The site on this MPN domain-containing protein posed a problem of mixed chemistry. Acidic and hydrophobic side chains shared one helix, beside strands and a loop bearing further nonpolar groups, so an antibody Fv had to cover greasy surface while accommodating carboxylates that are costly to remove from water.

Target sequence: MTNRFYKTILIEVKKELPNEGCGFISGTGNLCKTIWPMRNSEPSPYSFAIDPEEQDQVMDQMLLKKEAFMGIYHSHPYGIPVPSRDDVAFAHHPELYYFIAAVGGGRDEIRCYKIHNGKVKHIDIVIE

Starting Fv: VH: QVQLQESGPGLVKPSETLSLTCTVSGFLILNFQWHWVRQAPGKGLEWLGVILVLGYTAYNTPFTSRLTISVDTSKNQFSLKLSSVTAADTAVYYCARRFLGALEHWGQGTLVTVSS VL: EIVLTQSPDFQSVTPKEKVTITCRASQSFSNNFHWYQQKPDQSPKLLIKHTSDLFSGIPSRFSGSGSGTDFTLTINSLEAEDAATYYCQQKNNLVITFGQGTKLEIK

Here is the predicted structure of the unmutated complex.
């Protein structure tokens, strides 16, 4: 992803403070190209939910851009960029990249993970 | 190339559960929305439901109490279960992939007969 | 729920004629409207997406038009292979509905 792309995720999730921000990421191959900020339909500093109709609409827009669904992002307000127990329990898609943004706590950081059968693997984000 | 194939028992007894699997090749199942559609003999197409990327489902209203659609990403499959079947559930069952609102790819269909 | 009503239910037609099939929606919706062809003992095949966009591999004699609640499928010069049942389909939010179908037969 680009530095602008990385900073855009941080900007979008900060707009939702003190609640979790969330959205989808699409691109081509291993290149993240488009951020899809999405409404947290159950606003909370500790969890998020995305309306199924909004998910469906965003997936269609990805296809119009000829981009593949690559990942999901959400924020941990005033927390750390590490998947929670709930994040791991709800991660049913080993093909997706899971991006977690720590915001509001003095140092903003995004980390990327793959999650499969409760096992978490940290993935390096390449800034180009 | 995307290919869809329905599989499951062709005969189901009344009051039992109809269970079908759609096997997808050519794409990862998470990249699209996956539908079940059926067609009773001599009748029109009837949409049953859809499963979305994060496992959310939407069902046609008459089926909400009896229908379950699920996905197994490790096998690249999605499934249909319809409980408490009657003869009215006899139909050809299709799985389909949606692209931009349209059902572009269809399985060949499998006839399920509900009979004693 | 959006109900799609097709007209006619059945039509017997001569090759080379122009055929028009209509589909009326019970209420207006976005341009998420599509047409399918189904030949006997076959799966449905997408013909036209988004009202007027011909799907890949579909002959140019097929065309679609419409807006709001009224939509039309036209076959400009019918061929024997076009004998089939035709369905309209809409998507509104997550819900899909089909028209009841229009059966075309060749005289």
């Amino acid at each position: 992803m680009t530095n602008r792309f990385y900073k855009t995720i941080l900007i979008e999730v900060k707009k939702e403070l003190p609640n979790e921000g969330c959205g989808f990421i699409s691109g081509t191959g291993n290149l993240c190209k488009t951020i899809w900020p999405m409404r947290n339909s159950e606003p909370s500093p500790y969890s998020f939910a995305i309306d199924p109709e909004e998910q469906d609409q965003v997936m269609d827009q990805m296809l119009l851009k000829k981009e593949a669904f690559m990942g999901i992002y959400h924020s941990h307000p005033y927390g750390i960029p590490v998947p929670s127990r709930d994040d791991v329990a709800f991660a049913h898609h080993p093909e997706l990249y899971y991006f977690i943004a720590a915001v509001g706590g003095g140092r903003d950081e995004i980390r990327c993970y793959k999650i499969h059968n409760g096992k978490v693997k940290h993935i390096d984000i390449v800034i180009e | 190339q995307v290919q869809l194939q329905e599989s499951g028992p062709g005969l189901v007894k009344p009051s039992e559960t109809l269970s079908l699997t759609c096997t997808v090749s050519g794409f990862l199942i998470l990249n699209f929305q996956w539908h079940w559609v059926r067609q009773a003999p001599g009748k029109g197409l009837e949409w049953l439901g859809v499963i979305l990327v994060l496992g959310y489902t939407a069902y046609n209203t008459p089926f909400t109490s009896r229908l379950t659609i699920s996905v197994d990403t490790s096998k690249n499959q999605f499934s249909l279960k319809l409980s408490s079947v009657t003869a009215a559930d006899t139909a050809v069952y299709y799985c389909a992939r949606r692209f931009l609102g349209a059902l572009e790819h269809w399985g060949q269909g499998t006839l399920v007969t509900v009979s004693s | 729920e959006i109900v799609l009503t097709q007209s006619p239910d059945f039509q017997s037609v001569t090759p080379k004629e122009k055929v028009t099939i209509t589909c009326r929606a019970s209420q207006s919706f976005s341009n998420n409207f599509h047409w399918y062809q189904q030949k006997p003992d076959q799966s449905p095949k997408l013909l036209i997406k988004h009202t007027s966009d011909l799907f890949s591999g579909i002959p140019s004699r097929f065309s679609g038009s419409g807006s709001g609640t009224d939509f039309t499928l036209t076959i400009n010069s019918l061929e024997a292979e076009d004998a089939a049942t035709y369905y309209c389909q809409q998507k509104n939010n997550l819900v899909i509905t089909f028209g009841q179908g229009t059966k075309l037969e060749i005289k």

Nothing was measured in a lab: the structures were predicted, and each effect was judged from the computed interface. Binder residues are marked HC (heavy chain) or LC (light chain), and unmarked residues belong to the target. Numbering is sequential along each chain, not by an antibody scheme.

Trial 1 made the CDR-H3 substitution HC Leu100Phe, and the modelled interface deteriorated. The leucine had rested against Asp60 and Leu64 on the target helix. The phenylalanine could not be placed reliably, so a poor fit of its rigid ring was only a guess. The starting design remained the current lead.

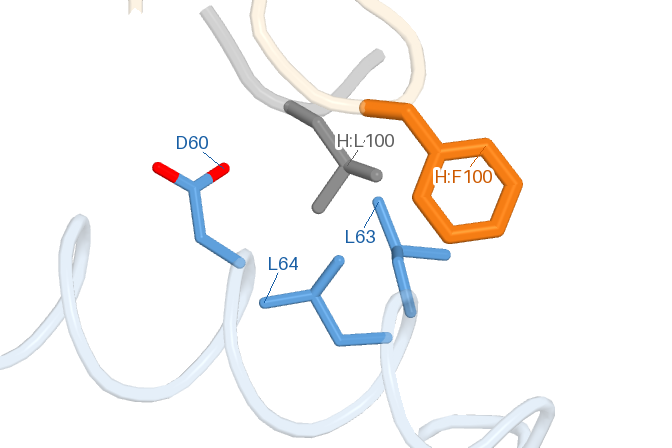
HC Leu100Phe beside Asp60, Leu63 and Leu64, with the old side chain gray, the new one orange and target residues blue. Throughout, dashed lines are the polar contacts of just the one model drawn; only those that persist from model to model count as bonds in the text.

Trial 2, HC Leu54Arg in CDR-H2, was predicted to be damaging. Leucine had lain against Gln55 and the strand residues Phe24 and Ile72, whereas arginine had no well-defined position. A charged group probably suited this largely nonpolar patch poorly.

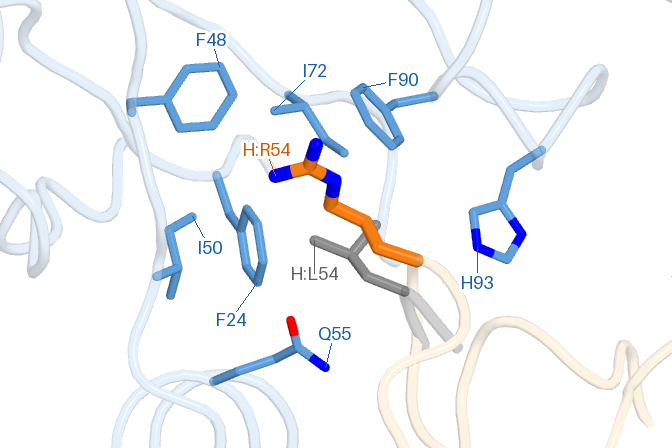
HC Leu54Arg among target residues including Phe24, Gln55, Ile72 and His93.

With HC Leu100Arg in trial 3, predicted binding was weaker. A positive charge near Asp60 was chemically plausible, but the model offered no dependable arrangement to replace the leucine's packing on Asp60 and Leu64.

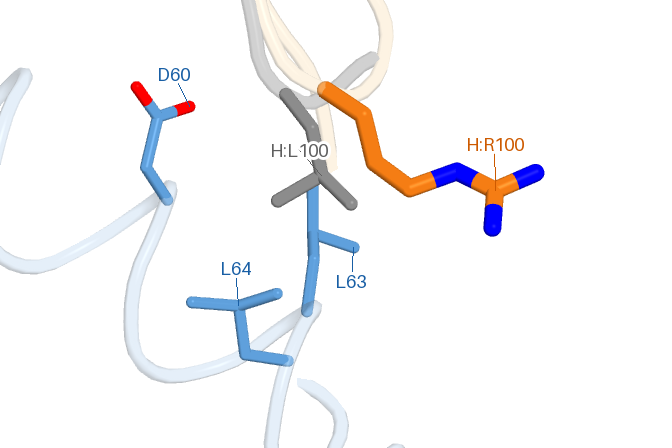
HC Leu100Arg with target Asp60, Leu63 and Leu64.

Trial 4 introduced HC Leu100Tyr, which was expected to hurt. The tyrosine's placement was uncertain too. Taken together, the replacements at this position suggested that the surface at Asp60 and Leu64 preferred a compact aliphatic side chain to a larger one.

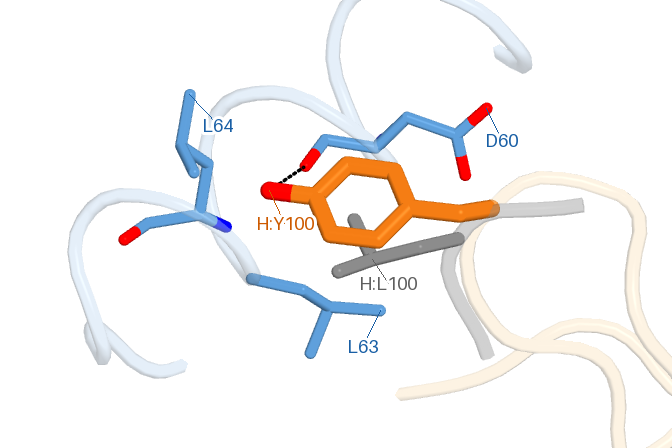
HC Leu100Tyr with target Asp60, Leu63 and Leu64.

Trial 5 made the CDR-H1 substitution HC Gln33Arg, and the modelled interface improved. Glutamine had only grazed Asp56, Met59 and Asp60. Arginine formed salt bridges with both aspartates, hydrogen-bonded to the Asp56 backbone and packed against Met59. Its length and charge apparently matched this acidic stretch of helix. Nearby, HC Asn31 gained a hydrogen bond to the Glu67 backbone and contact with Ala68 and Phe69. This variant became the current lead.

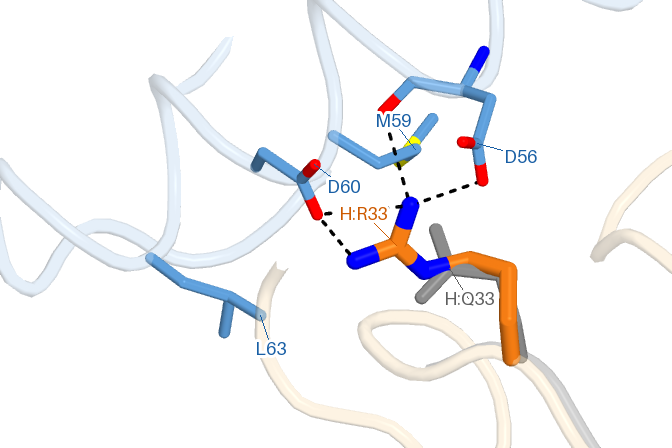
HC Gln33Arg with target Asp56, Met59, Asp60 and Leu63.

Trial 6 paired HC Leu30Ile with HC Leu52Ile and was predicted to be tolerated, with no clear gain. HC Ile30 kept Glu95 and Leu96 as neighbours and added Phe69 and His93, while HC Ile52 stayed on Pro52. HC Tyr56 picked up Gln55, but HC Asn31 lost its Glu67 hydrogen bond and its packing on Ala68 and Phe69. Gains and losses may have cancelled, and neither substitution was kept.

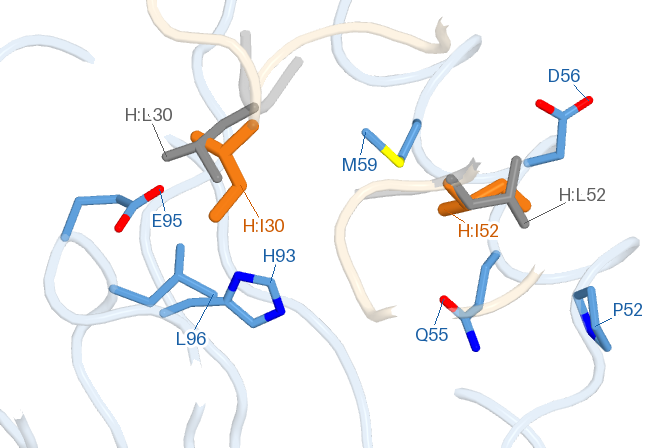
HC Leu30Ile and HC Leu52Ile with target residues including Pro52, His93, Glu95 and Leu96.

Trial 7 combined HC Asn31Gln and HC Tyr56Phe, and the modelled interaction got stronger. Glutamine retained the packing on Ala68 and Phe69 and the hydrogen bond to the Phe69 backbone, but gave up Leu63 and Glu67. HC Phe56 met Pro52 as tyrosine had, and HC Leu30 gained contact with His93. These shifts did not clearly explain the improvement, and neither substitution could be credited alone. Both were carried into the current lead alongside HC Arg33.

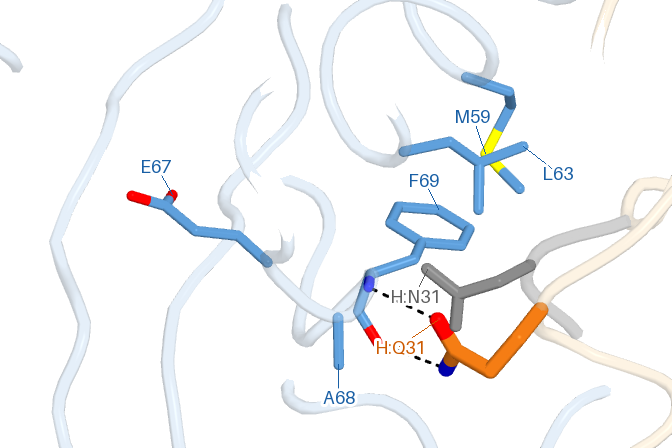
HC Asn31Gln with target Met59, Leu63, Glu67, Ala68 and Phe69.

In trial 8, HC Phe32Tyr with HC Arg33Leu gave weaker predicted binding. The aromatic residue touched Leu63 either way, but HC Leu33 merely brushed Asp56 and Met59. Losing the arginine's salt bridges and backbone hydrogen bond seemed the likelier cause, although the substitutions were not tested separately.

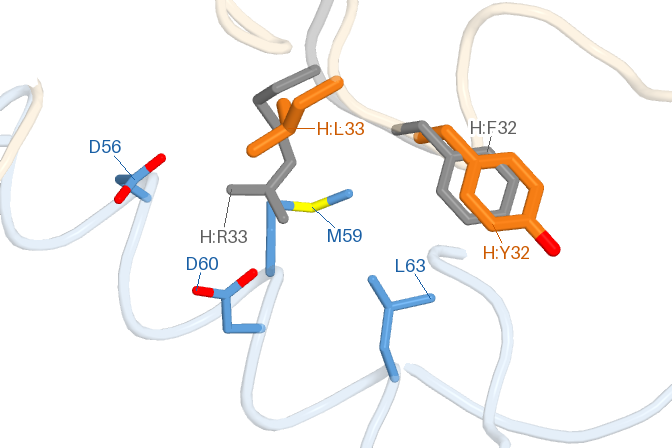
HC Phe32Tyr and HC Arg33Leu with target Asp56, Met59, Asp60 and Leu63.

Trial 9 brought together HC Leu54Ser and HC Leu100Arg, and the modelled interface deteriorated sharply. Serine hydrogen-bonded to Gln55 but gave up the packing on Phe24 and Ile72. This time HC Arg100 lay against Asp60 and Leu64, with a backbone hydrogen bond to Asp60, while LC Asn93 lost its packing on Glu53. The arginine had already been unfavorable alone, and uncovering the hydrophobic patch probably added to the cost.

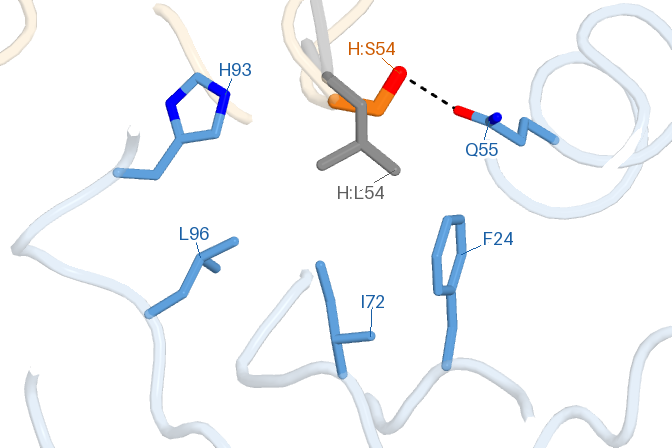
HC Leu54Ser with target Phe24, Gln55, Ile72, His93 and Leu96.

HC Leu30Arg, in trial 10, was expected to hurt. The CDR-H1 leucine had nestled against Phe69, His93 and Leu96. Arginine touched only Glu95, without forming a salt bridge, and the framework residue HC Thr73 lost its hydrogen bond to that glutamate. Nonpolar packing seemed to matter more here than proximity to an acid.

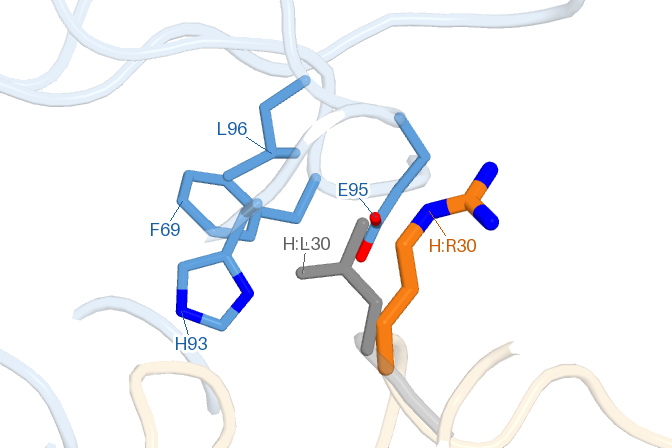
HC Leu30Arg with target Phe69, His93, Glu95 and Leu96.

Trial 11 introduced HC Leu54Asp, and predicted binding was much weaker. The model could not settle the aspartate where leucine had met Phe24, Gln55 and Ile72. Burying a carboxylate against nonpolar groups, on an already acidic target, was a plausible penalty.

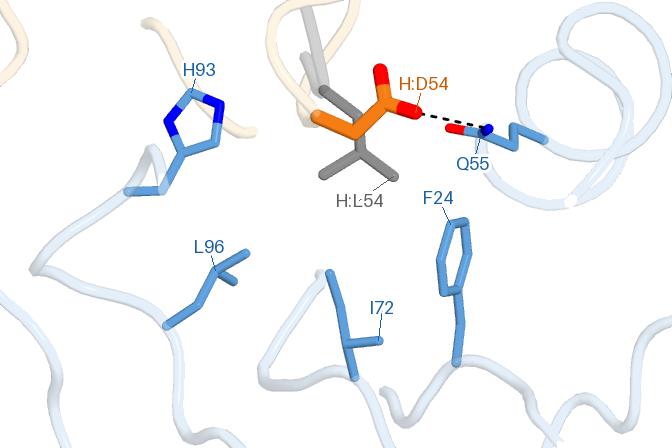
HC Leu54Asp with target Phe24, Gln55, Ile72, His93 and Leu96.

In trial 12, HC Arg33Pro was predicted to be damaging. Only a glancing contact with Asp56 remained of the arginine's network. HC Leu30 and HC Gln31 also stopped packing on Phe69, and the backbone hydrogen bond from HC Val53 to His93 disappeared. Besides removing the charge, proline may have disturbed how the loops were seated.

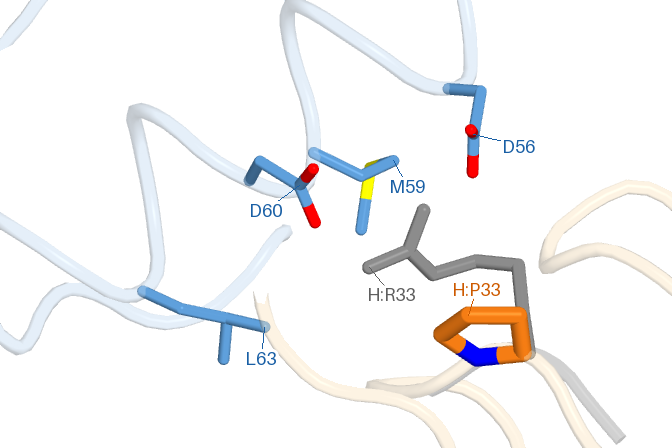
HC Arg33Pro with target Asp56, Met59, Asp60 and Leu63.

After HC Gln31Lys in trial 13, the modelled interaction got much weaker. Lysine lay against Leu63, abandoning the packing on Ala68 and Phe69 and the hydrogen bond to the Phe69 backbone. Both asparagine and glutamine had made those contacts, which suggested that a neutral amide suited this strand.

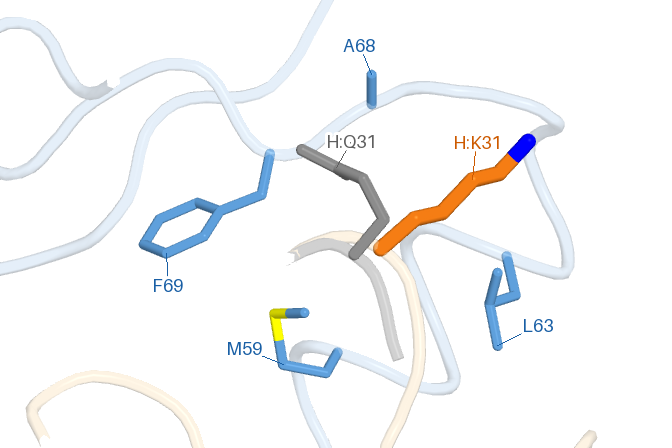
HC Gln31Lys with target Met59, Leu63, Ala68 and Phe69.

Trial 14, HC Arg33Asn with HC Arg98Ser, was predicted to be highly damaging. HC Asn33 managed only a hydrogen bond to Asp56. HC Arg98 had formed a salt bridge with that aspartate, but serine made no lasting contact. HC Leu30 lost His93 and HC Gln31 lost its Phe69 packing. New contacts from HC Leu54 to Phe69 and from HC Phe99 to Asp60 and Leu64 did not compensate, probably because they could not replace charge pairing at the helix.

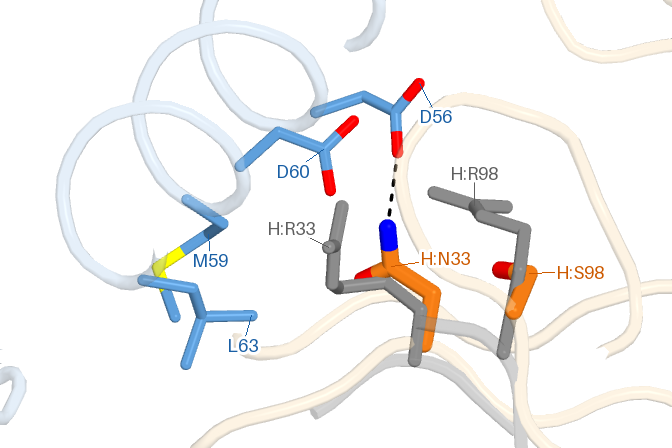
HC Arg33Asn and HC Arg98Ser with target Asp56, Met59, Asp60 and Leu63.

Trial 15 paired HC Leu54Phe with HC Phe99Gly and left predicted binding about the same. HC Phe54 kept Phe24 and Ile72 and exchanged Gln55 for Phe69, His93 and Leu96, while glycine surrendered most of the contact with Leu63. HC Val53 gained packing on His93 as HC Leu30 lost it, and the HC Thr73 bond to Glu95 went. A gain at one position may have masked a loss at the other, or both may have been neutral. The current lead was retained.

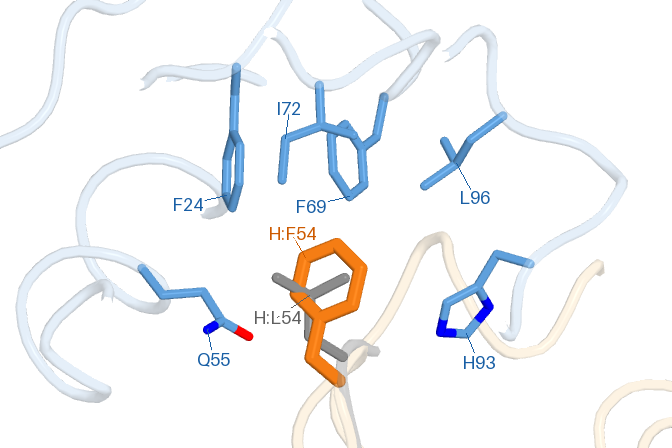
HC Leu54Phe with target Phe24, Gln55, Phe69, Ile72, His93 and Leu96.

With HC Arg33Tyr and HC Leu52Ile in trial 16, the modelled interface deteriorated greatly. Tyrosine preserved the hydrogen bond to the Asp56 backbone and packed on Asp56 and Met59, but could form no salt bridges. HC Ile52 only skimmed Pro52 and Gln55, and both HC Leu30 and HC Gln31 lost hold of Phe69. Since the isoleucine had been tolerated in another pairing, the arginine's replacement was the stronger suspect.

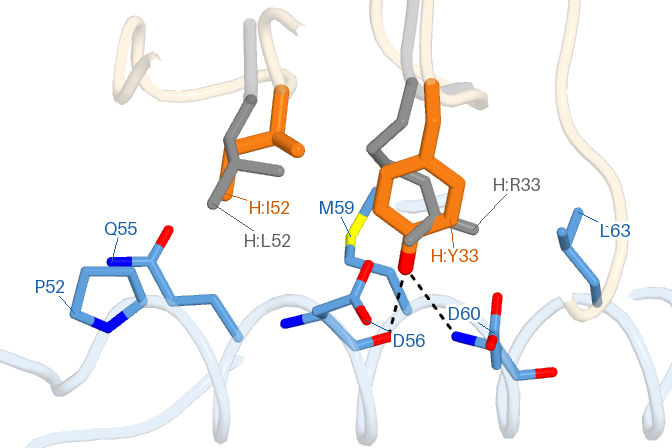
HC Arg33Tyr and HC Leu52Ile with target residues including Pro52, Gln55, Asp56, Met59 and Asp60.

The best design overall was the variant from trial 7, carrying HC Gln33Arg, HC Asn31Gln and HC Tyr56Phe. Its predicted binding was much stronger than that of the start, although its interface was modelled with only moderate confidence.

Final Fv: VH: QVQLQESGPGLVKPSETLSLTCTVSGFLILQFRWHWVRQAPGKGLEWLGVILVLGFTAYNTPFTSRLTISVDTSKNQFSLKLSSVTAADTAVYYCARRFLGALEHWGQGTLVTVSS VL: EIVLTQSPDFQSVTPKEKVTITCRASQSFSNNFHWYQQKPDQSPKLLIKHTSDLFSGIPSRFSGSGSGTDFTLTINSLEAEDAATYYCQQKNNLVITFGQGTKLEIK

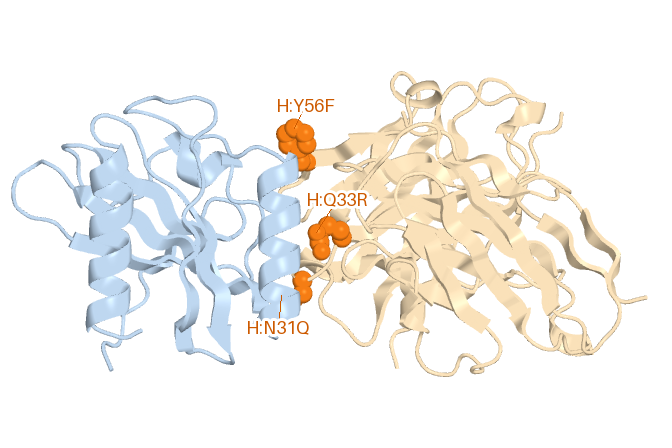
The final complex, with the target pale blue, the binder pale orange and side chains that differ from the start as orange spheres.

The predictions favored positive charge aimed at the acidic helix: HC Arg33 spanning Asp56 and Asp60, with HC Arg98 and LC Lys91 also pairing with Asp56. Around that centre they favored hydrophobic side chains, namely HC Leu54 on Phe24 and Ile72, HC Leu30 on Phe69, His93 and Leu96, and HC Leu100 on Asp60 and Leu64. HC Phe54 and HC Ile30 appeared acceptable, though each was seen only in a pair. An amide at HC position 31 suited the Phe69 backbone, while HC Leu52, HC Phe56 and LC Leu94 covered Pro52. The predictions argued against uncharged replacements for HC Arg33, charged or small polar residues at HC position 54, and aromatic rings at HC position 100. Despite the target's acidity, they also disfavored adding positive charge at HC positions 30, 31 and 100.